# A nanobody against a Dactylosporangium phosphopantetheine-binding protein

Target, possibly one domain of the full protein: MSVDVERDALREELFAMVSRSTGGALESGESFGVATEFPDTGMTSISYLELIDGLETKYGVVVDLESDGLRLTSIDKVVDFLLEQGVAA

Starting nanobody (VHH): QVQLQESGGGLVQAGGSLRLSCKASGITLSDLSTTWYRQAPGKERELVALITRRGYTMTVDSVKGRFTISRDNVQNTVYLEMNNLKPEDTAVYYCNARDWPNDEDYWGQGTQVTVSS

Predicted structure:
């Protein structure tokens, strides 16, 4: 499976997870795309923490909030992290 | 069959305290994130507090310093300890558990908290 296909599949899953963790406040679209920084969306710290917990449970990864949390600030940065961990969609 | 059951609600004077419980069966709360929500009459349901699978906790600003979420893994129960209660805390309180691998959300039936002035 190509990396581009894996990226698109992960992007779609992550948009759904962000929607769930924010109660539907953040949906993919013109104002929230793959490069949009989460802090710029008004995402709350609680929603972010729930998203991180979801990543760990859904993908079986471990996120170090102190080191990794500074990097996991957009959909594509999370995709890069997951691919580095060997996650396949 | 997955069930979440809230308890511990009631009528309390402003400044008082209550401890809500969310007991689970059919799932293990230490494997999931658990969230307390509340809904006042005529208002939308709002998030109050979160405890993650790994035990990190966070509360919304309006209850910061007054509410504490915790989990007892042996009893498979999540708690919301509410102190210095105010009339604006009056609501039905719900617990929610998110099963991310299975794309499932589980909800309890709710417990009423009424804070009189």
């Amino acid at each position: 499976m190509s990396v581009d296909v894996e990226r698109d599949a992960l992007r779609e899953e992550l948009f759904a997870m962000v929607s769930r963790s924010t109660g539907g406040a953040l949906e993919s679209g013109e104002s929230f795309g793959v490069a949009t920084e989460f802090p710029d969306t008004g995402m709350t710290s609680i929603s972010y923490l729930e998203l991180i917990d979801g990543l760990e449970t859904k993908y079986g990864v471990v996120v170090d909030l102190e080191s990794d949390g500074l990097r996991l600030t957009s959909i594509d940065k999370v995709v890069d992290f997951l691919l580095e961990q060997g996650v396949a969609a | 069959q997955v069930q979440l059951q809230e308890s511990g609600g009631g009528l309390v004077q402003a400044g008082g305290s209550l401890r809500l419980s969310c007991k689970a069966s059919g799932i293990t709360l230490s494997d999931l994130s658990t969230t307390w929500y509340r809904q006042a009459p005529g208002k939308e349901r709002e998030l109050v507090a979160l405890i993650t699978r790994r035990g990190y906790t966070m509360t919304v600003d309006s209850v910061k310093g007054r509410f504490t979420i915790s989990r007892d893994n042996v009893q498979n129960t999540v708690y919301l300890e509410m102190n210095n209660l105010k009339p604006e805390d009056t609501a039905v309180y719900y617990c929610n558990a998110r099963d991310w691998p299975n794309d499932e959300d589980y909800w309890g039936q709710g417990t009423q908290v009424t804070v009189s002035s």

The site is mostly helical. Target I46, L49 and L65 offer hydrophobic surface, E50, D53 and E56 form an acidic stretch, and R20 and K58 carry positive charge. Numbering is sequential along each chain, with no antibody scheme. All structures and outcomes here are computed, not measured. Each candidate is made from the best design so far and compared with it.

## Around the three CDRs

P101D changes a CDR3 proline that rests against target T57. Predicted binding after the edit is about the same, and it is not kept. The aspartate only grazes target T57 and K58, so the proline's packing seems to contribute little.

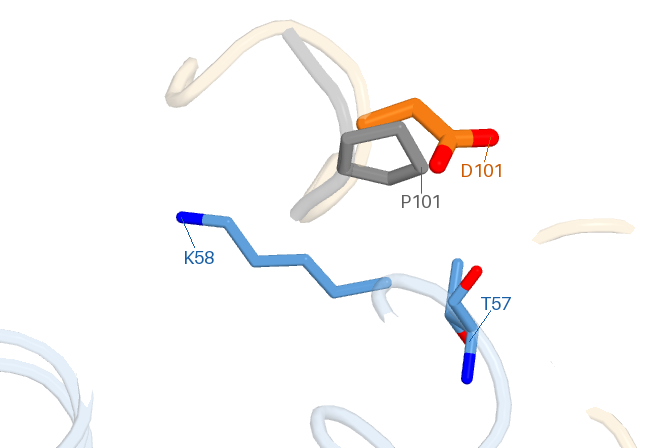
P101D beside target T57 and K58, with the old side chain gray, the new one orange and target residues blue. Here and below, any dashes link polar atoms that lie close in one sampled model; the discussion ignores those that don't recur across predictions.

The next candidate pairs L50I with D105Y. Binder L50 lies against target I46, L49 and E50, while D105 forms a salt bridge with target R20. The variant is predicted to perform worse and is dropped. No reliable pose emerges. Isoleucine's branching near the backbone could disturb the packing, or the missing charge could matter.

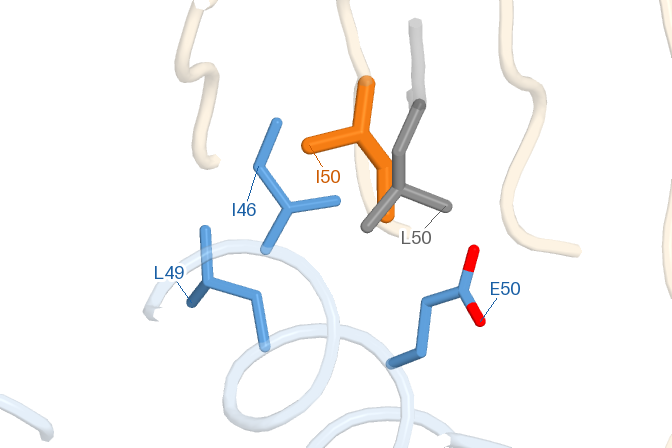
L50I with target I46, L49 and E50.

L32F enlarges a CDR1 residue that only brushes target D53. The predicted annotation is affinity-neutral, so leucine stays. Phenylalanine is just as peripheral, apparently finding no surface for its ring.

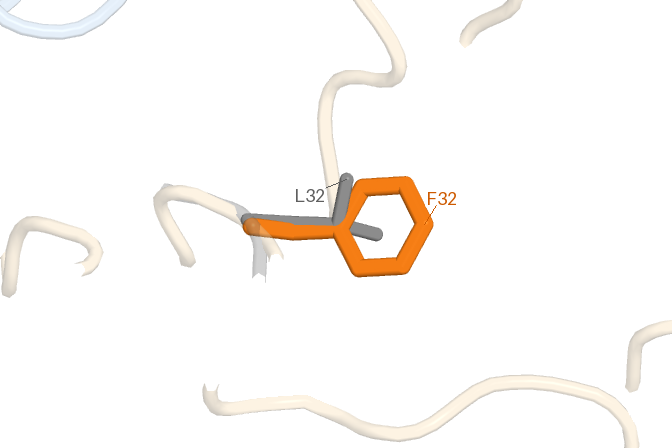
L32F, with no target residue near enough to be drawn.

M58A shortens a CDR2 methionine that contacts target S45, I46 and L49. It hardly moves predicted binding and is not adopted. Alanine retains only the contact with target I46, suggesting that methionine's reach is dispensable.

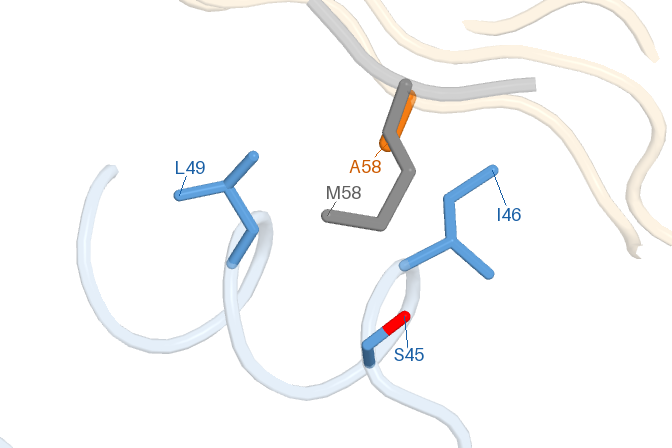
M58A with target S45, I46 and L49.

D103M replaces a CDR3 aspartate that bridges to target R20 and K58. Introducing it leaves predicted affinity about level, and aspartate stays. Methionine lies against target A16, M17 and R20, with a backbone hydrogen bond to R20. These contacts may offset the lost salt bridges.

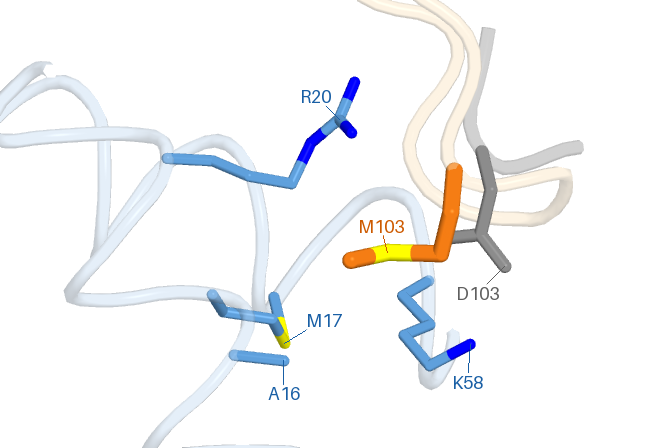
D103M with target A16, M17, R20 and K58.

## The acidic stretch and target R20

S33R comes with T59V. Binder S33 in CDR1 barely reaches target E50 and D53, and T59 in CDR2 skims target I46. The variant is predicted to bind tighter, and both edits carry forward. Binder R33 packs against both acids and forms a salt bridge with target E50, which binder R98 stops packing against. V59 remains marginal. A long cation suits this acidic surface, though the pair does not isolate its effect.

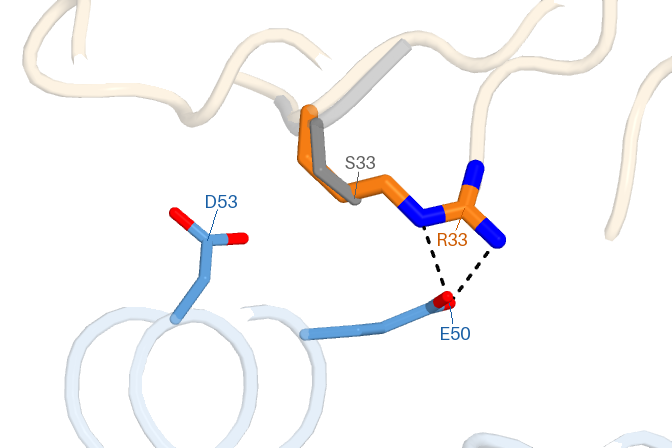
S33R with target E50 and D53.

R33T and R53F replace two arginines: binder R33, paired with target E50, and binder R53, which bridges to target E56 and hydrogen-bonds through its backbone to target D53. Predicted binding is weaker, so both arginines stay. Threonine hydrogen-bonds to target D53, while phenylalanine keeps the backbone bond and lies over target D53, E56 and T57. Binder W100 loses contact with target T57 and K58. The new contacts probably fail to repay two lost salt bridges.

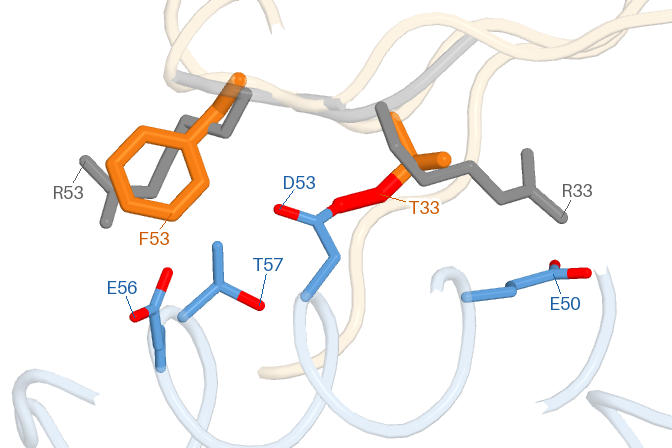
R53F and R33T with target E50, D53, E56 and T57.

D103N removes the charge from an aspartate now paired with target R20 alone. The variant is predicted to perform far worse and is discarded. It yields no trustworthy pose. Lost charge is an incomplete explanation, since uncharged methionine is tolerated here in the starting design; the contacts do not account for so large a drop.

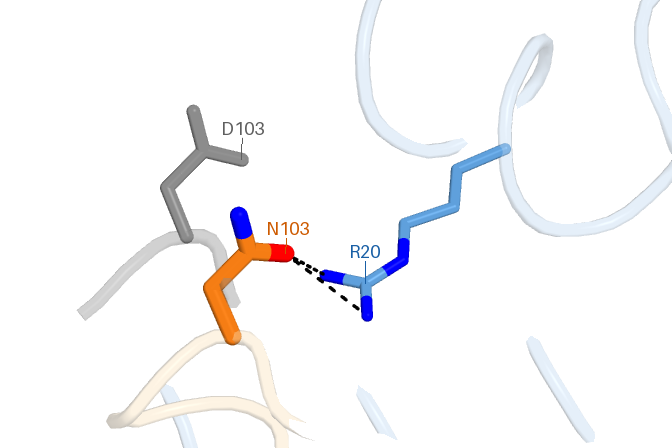
D103N with target R20.

R54S is combined with V59T. Binder R54 bridges to target E56 and hydrogen-bonds to the backbone of target V63, while V59 grazes target I46. The predicted annotation is strongly affinity-reducing, and neither edit is kept. Serine retains the backbone bond but not the bridge, and threonine makes no lasting contact. Binder L50, T52 and R98 each lose a contact too, so the bridge may help seat the whole interface, although V59T could contribute.

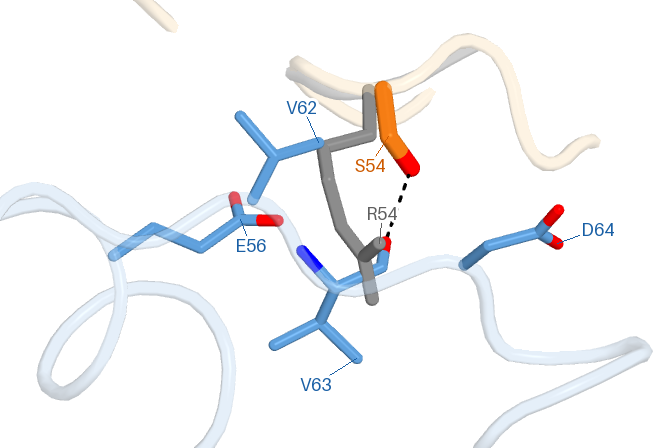
R54S with target E56, V62, V63 and D64, the old binder overlaid on the new pose.

## From target S45 to target R20

M58D puts an acid in place of the methionine lying on target S45, I46 and L49. It improves predicted binding and joins the best design so far. Aspartate hydrogen-bonds to target S45 and still touches I46, while binder W100 gains packing against target E50. Given the neutral result with alanine, the benefit probably comes from the polar contact rather than from shortening the side chain.

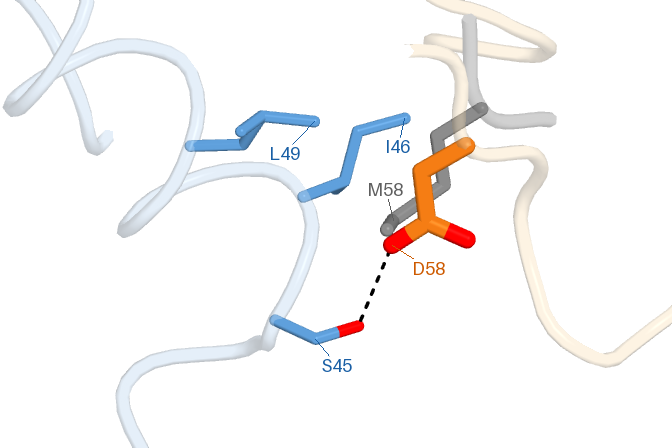
M58D with target S45, I46 and L49.

R98Y changes a CDR3 arginine that bridges to target E50 and hydrogen-bonds to the backbone of target R20. Introducing it raises predicted affinity, and it is carried forward. Tyrosine packs against target R20, plausibly a better neighbour for that cation than another arginine. Binder D58 gains a hydrogen bond to the backbone of target I46, and W100 gains one to target D53. Binder D103 loses its bridge to target R20, so that bridge is evidently not essential.

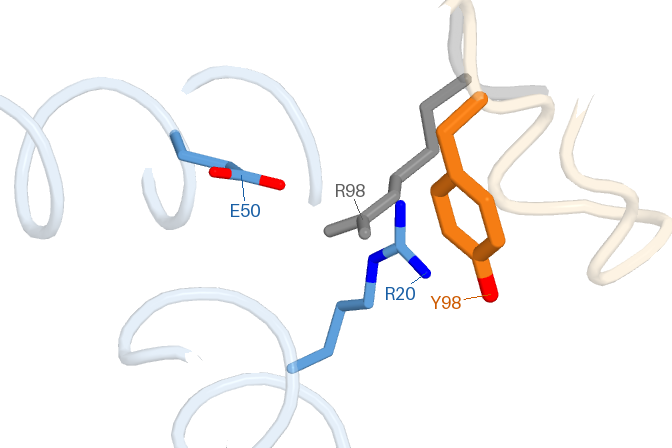
R98Y with target R20 and E50.

D58N comes with W100R. Binder D58 hydrogen-bonds to target S45 and the I46 backbone; W100 covers target M17, R20, G54 and T57 and hydrogen-bonds to D53. The variant is predicted to bind far more weakly and is dropped. Asparagine keeps the bond to target S45 but loses the backbone bond. Arginine touches target G54, T57 and K58 but brings positive charge close to R20. Repulsion and the loss of the broad ring are likely costs, though neither edit is tested alone.

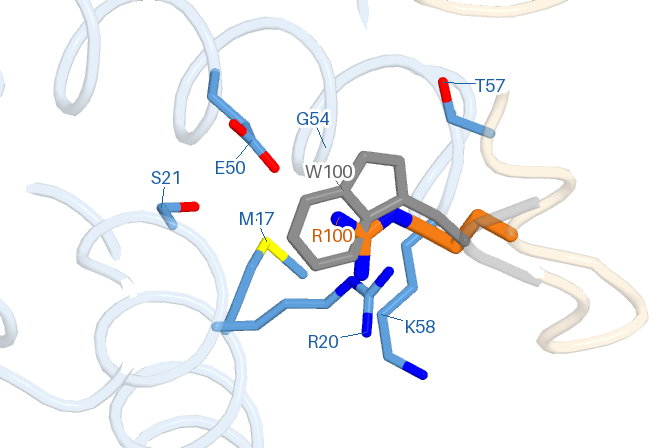
W100R with target M17, R20, S21, E50, G54, T57 and K58.

## CDR2 and its neighbours along the helix

L50M and T52N alter neighbouring CDR2 residues. Binder L50 sits on target I46, L49 and E50, and T52 on target L49 and D53. Predicted binding is much weaker, so neither is kept. Methionine touches the same three residues, but asparagine loses target L49, and binder R53 and W100 both lose hydrogen bonds to target D53. This snug patch may depend on exact side-chain shape.

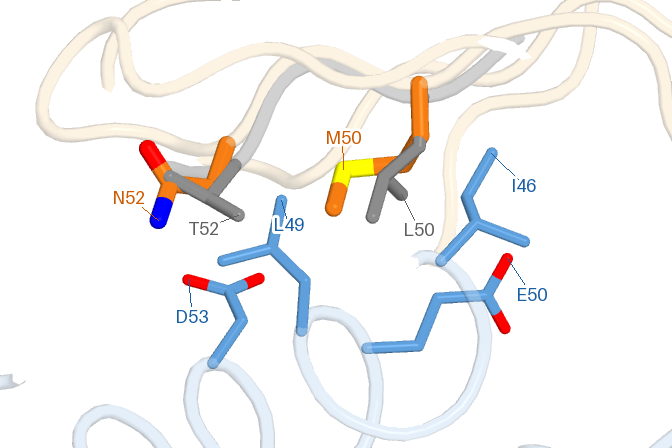
L50M and T52N with target I46, L49, E50 and D53.

D58W and N96W add two tryptophans, replacing the aspartate bonded to target S45 and I46 and a CDR3 asparagine that barely meets target R20. The variant is predicted to perform far worse and is set aside. Its pose is uncertain. Lost hydrogen bonds or crowding from either ring could be responsible.

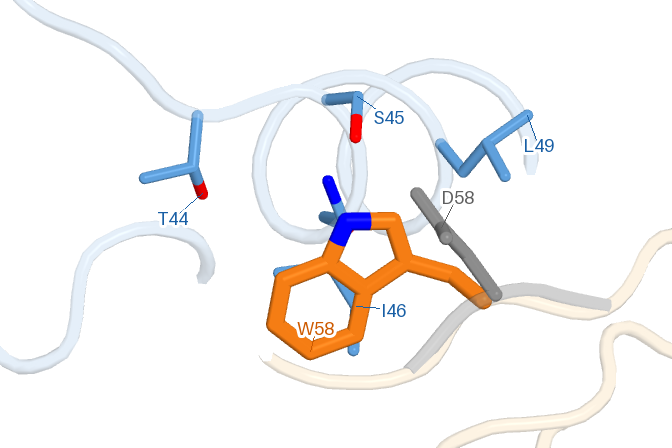
D58W with target T44, S45, I46 and L49, the variant overlaid on the earlier design's pose.

R33S restores the original serine. Binder R33 bridges to target E50 and packs against D53, while also sitting near the like charge of target R20. The predicted annotation is affinity-reducing, so arginine stays. Serine hydrogen-bonds to target D53 and binder R53 gains a bridge there, but binder D58 and W100 each lose a hydrogen bond. This single edit shows that R33 helps in its own right, probably through its bridge to target E50.

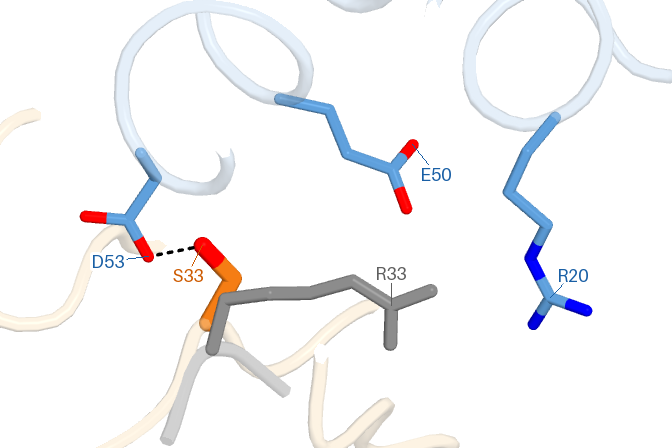
R33S with target R20, E50 and D53.

L50W and R54W replace the leucine on target I46, L49 and E50 and the arginine bound to target E56 and V63. Together they severely impair predicted binding and are discarded. No dependable pose is found. Tryptophan may be too bulky at binder position 50, and it cannot form a salt bridge at 54.

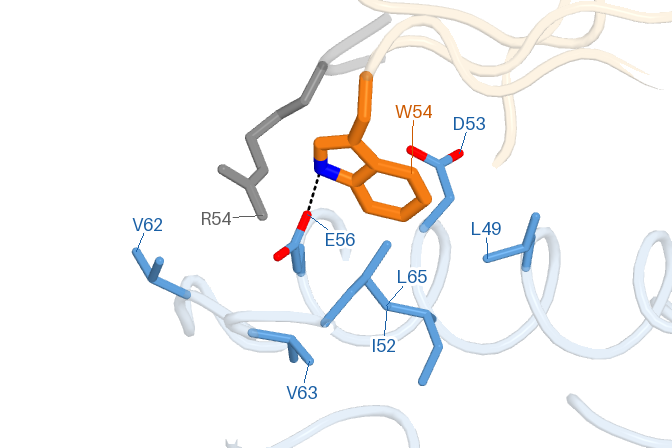
R54W with target L49, I52, D53, E56, V62, V63 and L65.

R53P is paired with D105Y. Binder R53 has a backbone hydrogen bond to target D53 and a bridge to E56; D105 bridges to target R20. Introducing the pair sharply lowers predicted affinity, and it is not kept. The pose is unresolved. Proline lacks a backbone NH and may distort CDR2, but D105Y also appears in an earlier weakened candidate, so either could be the cause.

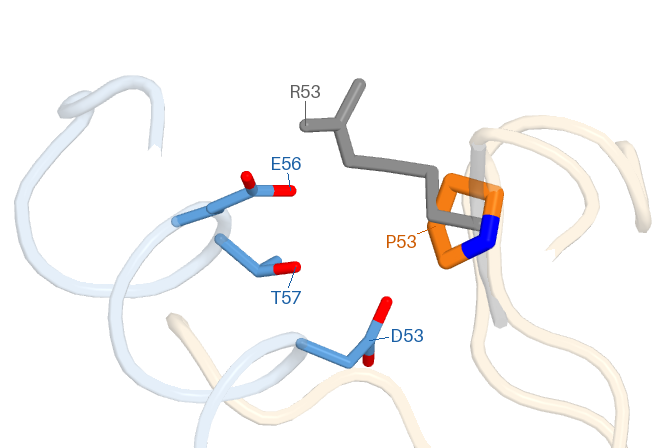
R53P with target D53, E56 and T57, the variant overlaid on the earlier design's pose.

Y56W comes with D58L. Binder Y56 rests on target L49 and L65, and D58 hydrogen-bonds to target S45 and I46. The variant is predicted to bind far more weakly and is dropped. There is no firm pose to inspect. Leucine cannot make aspartate's hydrogen bonds, and the larger ring at binder position 56 may fit poorly.

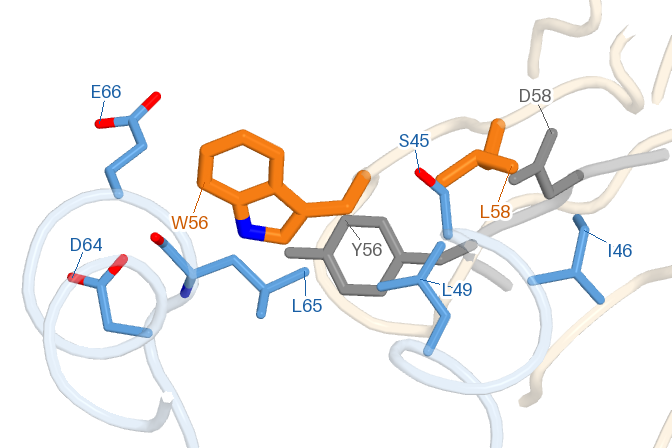
D58L and Y56W with target S45, I46, L49, D64, L65 and E66.

Y56R and P101R replace the tyrosine on target L49 and L65 and the proline on target T57. Predicted binding is stronger, and both are kept. Binder R56 still touches target L65, while adding a bridge to E56 and a hydrogen bond to the V63 backbone. Binder R53 trades its bridge to target E56 for a hydrogen bond to T57, and D58 loses its backbone bond to target I46. R101, like proline, packs against target T57. The richer contacts of binder R56 suggest it drives the gain, but the edits are not separated.

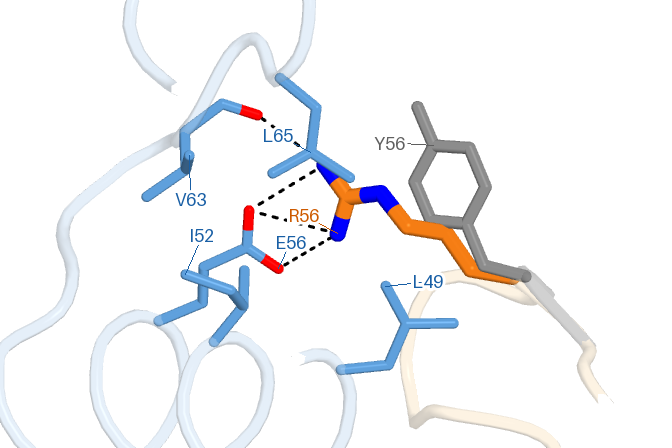
Y56R with target L49, I52, E56, V63 and L65.

## What the target wants from a binder

The best design overall carries S33R, Y56R, M58D, T59V, R98Y and P101R. It has a confidently modelled interface and is predicted to bind far better than the start.

Final sequence: QVQLQESGGGLVQAGGSLRLSCKASGITLSDLRTTWYRQAPGKERELVALITRRGRTDVVDSVKGRFTISRDNVQNTVYLEMNNLKPEDTAVYYCNAYDWRNDEDYWGQGTQVTVSS

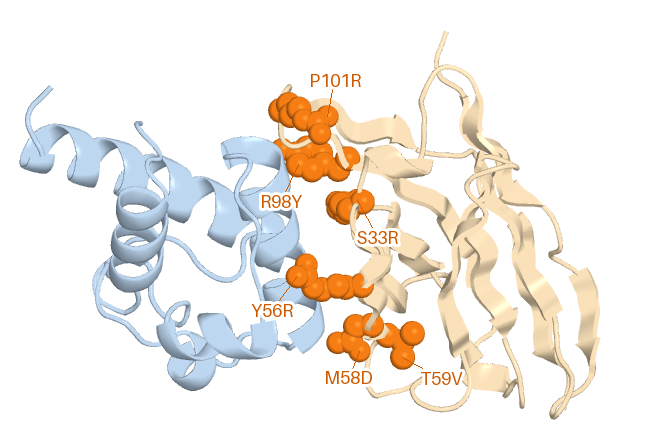
The final complex, with the target pale blue, the binder pale orange and side chains that differ from the start as orange spheres.

The predictions favor arginines along the acidic stretch: binder R33 for target E50, and binder R54 and R56 for target E56, with binder R53 hydrogen-bonding to target D53 and T57. Binder L47, L50, T52 and V60 cover target I46 and L49 with modestly sized side chains, while binder D58 supplies a short hydrogen-bond acceptor for target S45. Around target R20, the favored arrangement is aromatic packing from binder Y98 and W100 plus an acid at D105.

The predictions argue against adding positive charge at binder 98 or 100, serine at 33 and asparagine at 103. With less certainty, because the edits come in pairs, they also disfavor removing the arginines at 53 and 54, reshaping 50 and 52, and placing bulky hydrophobic side chains at 58.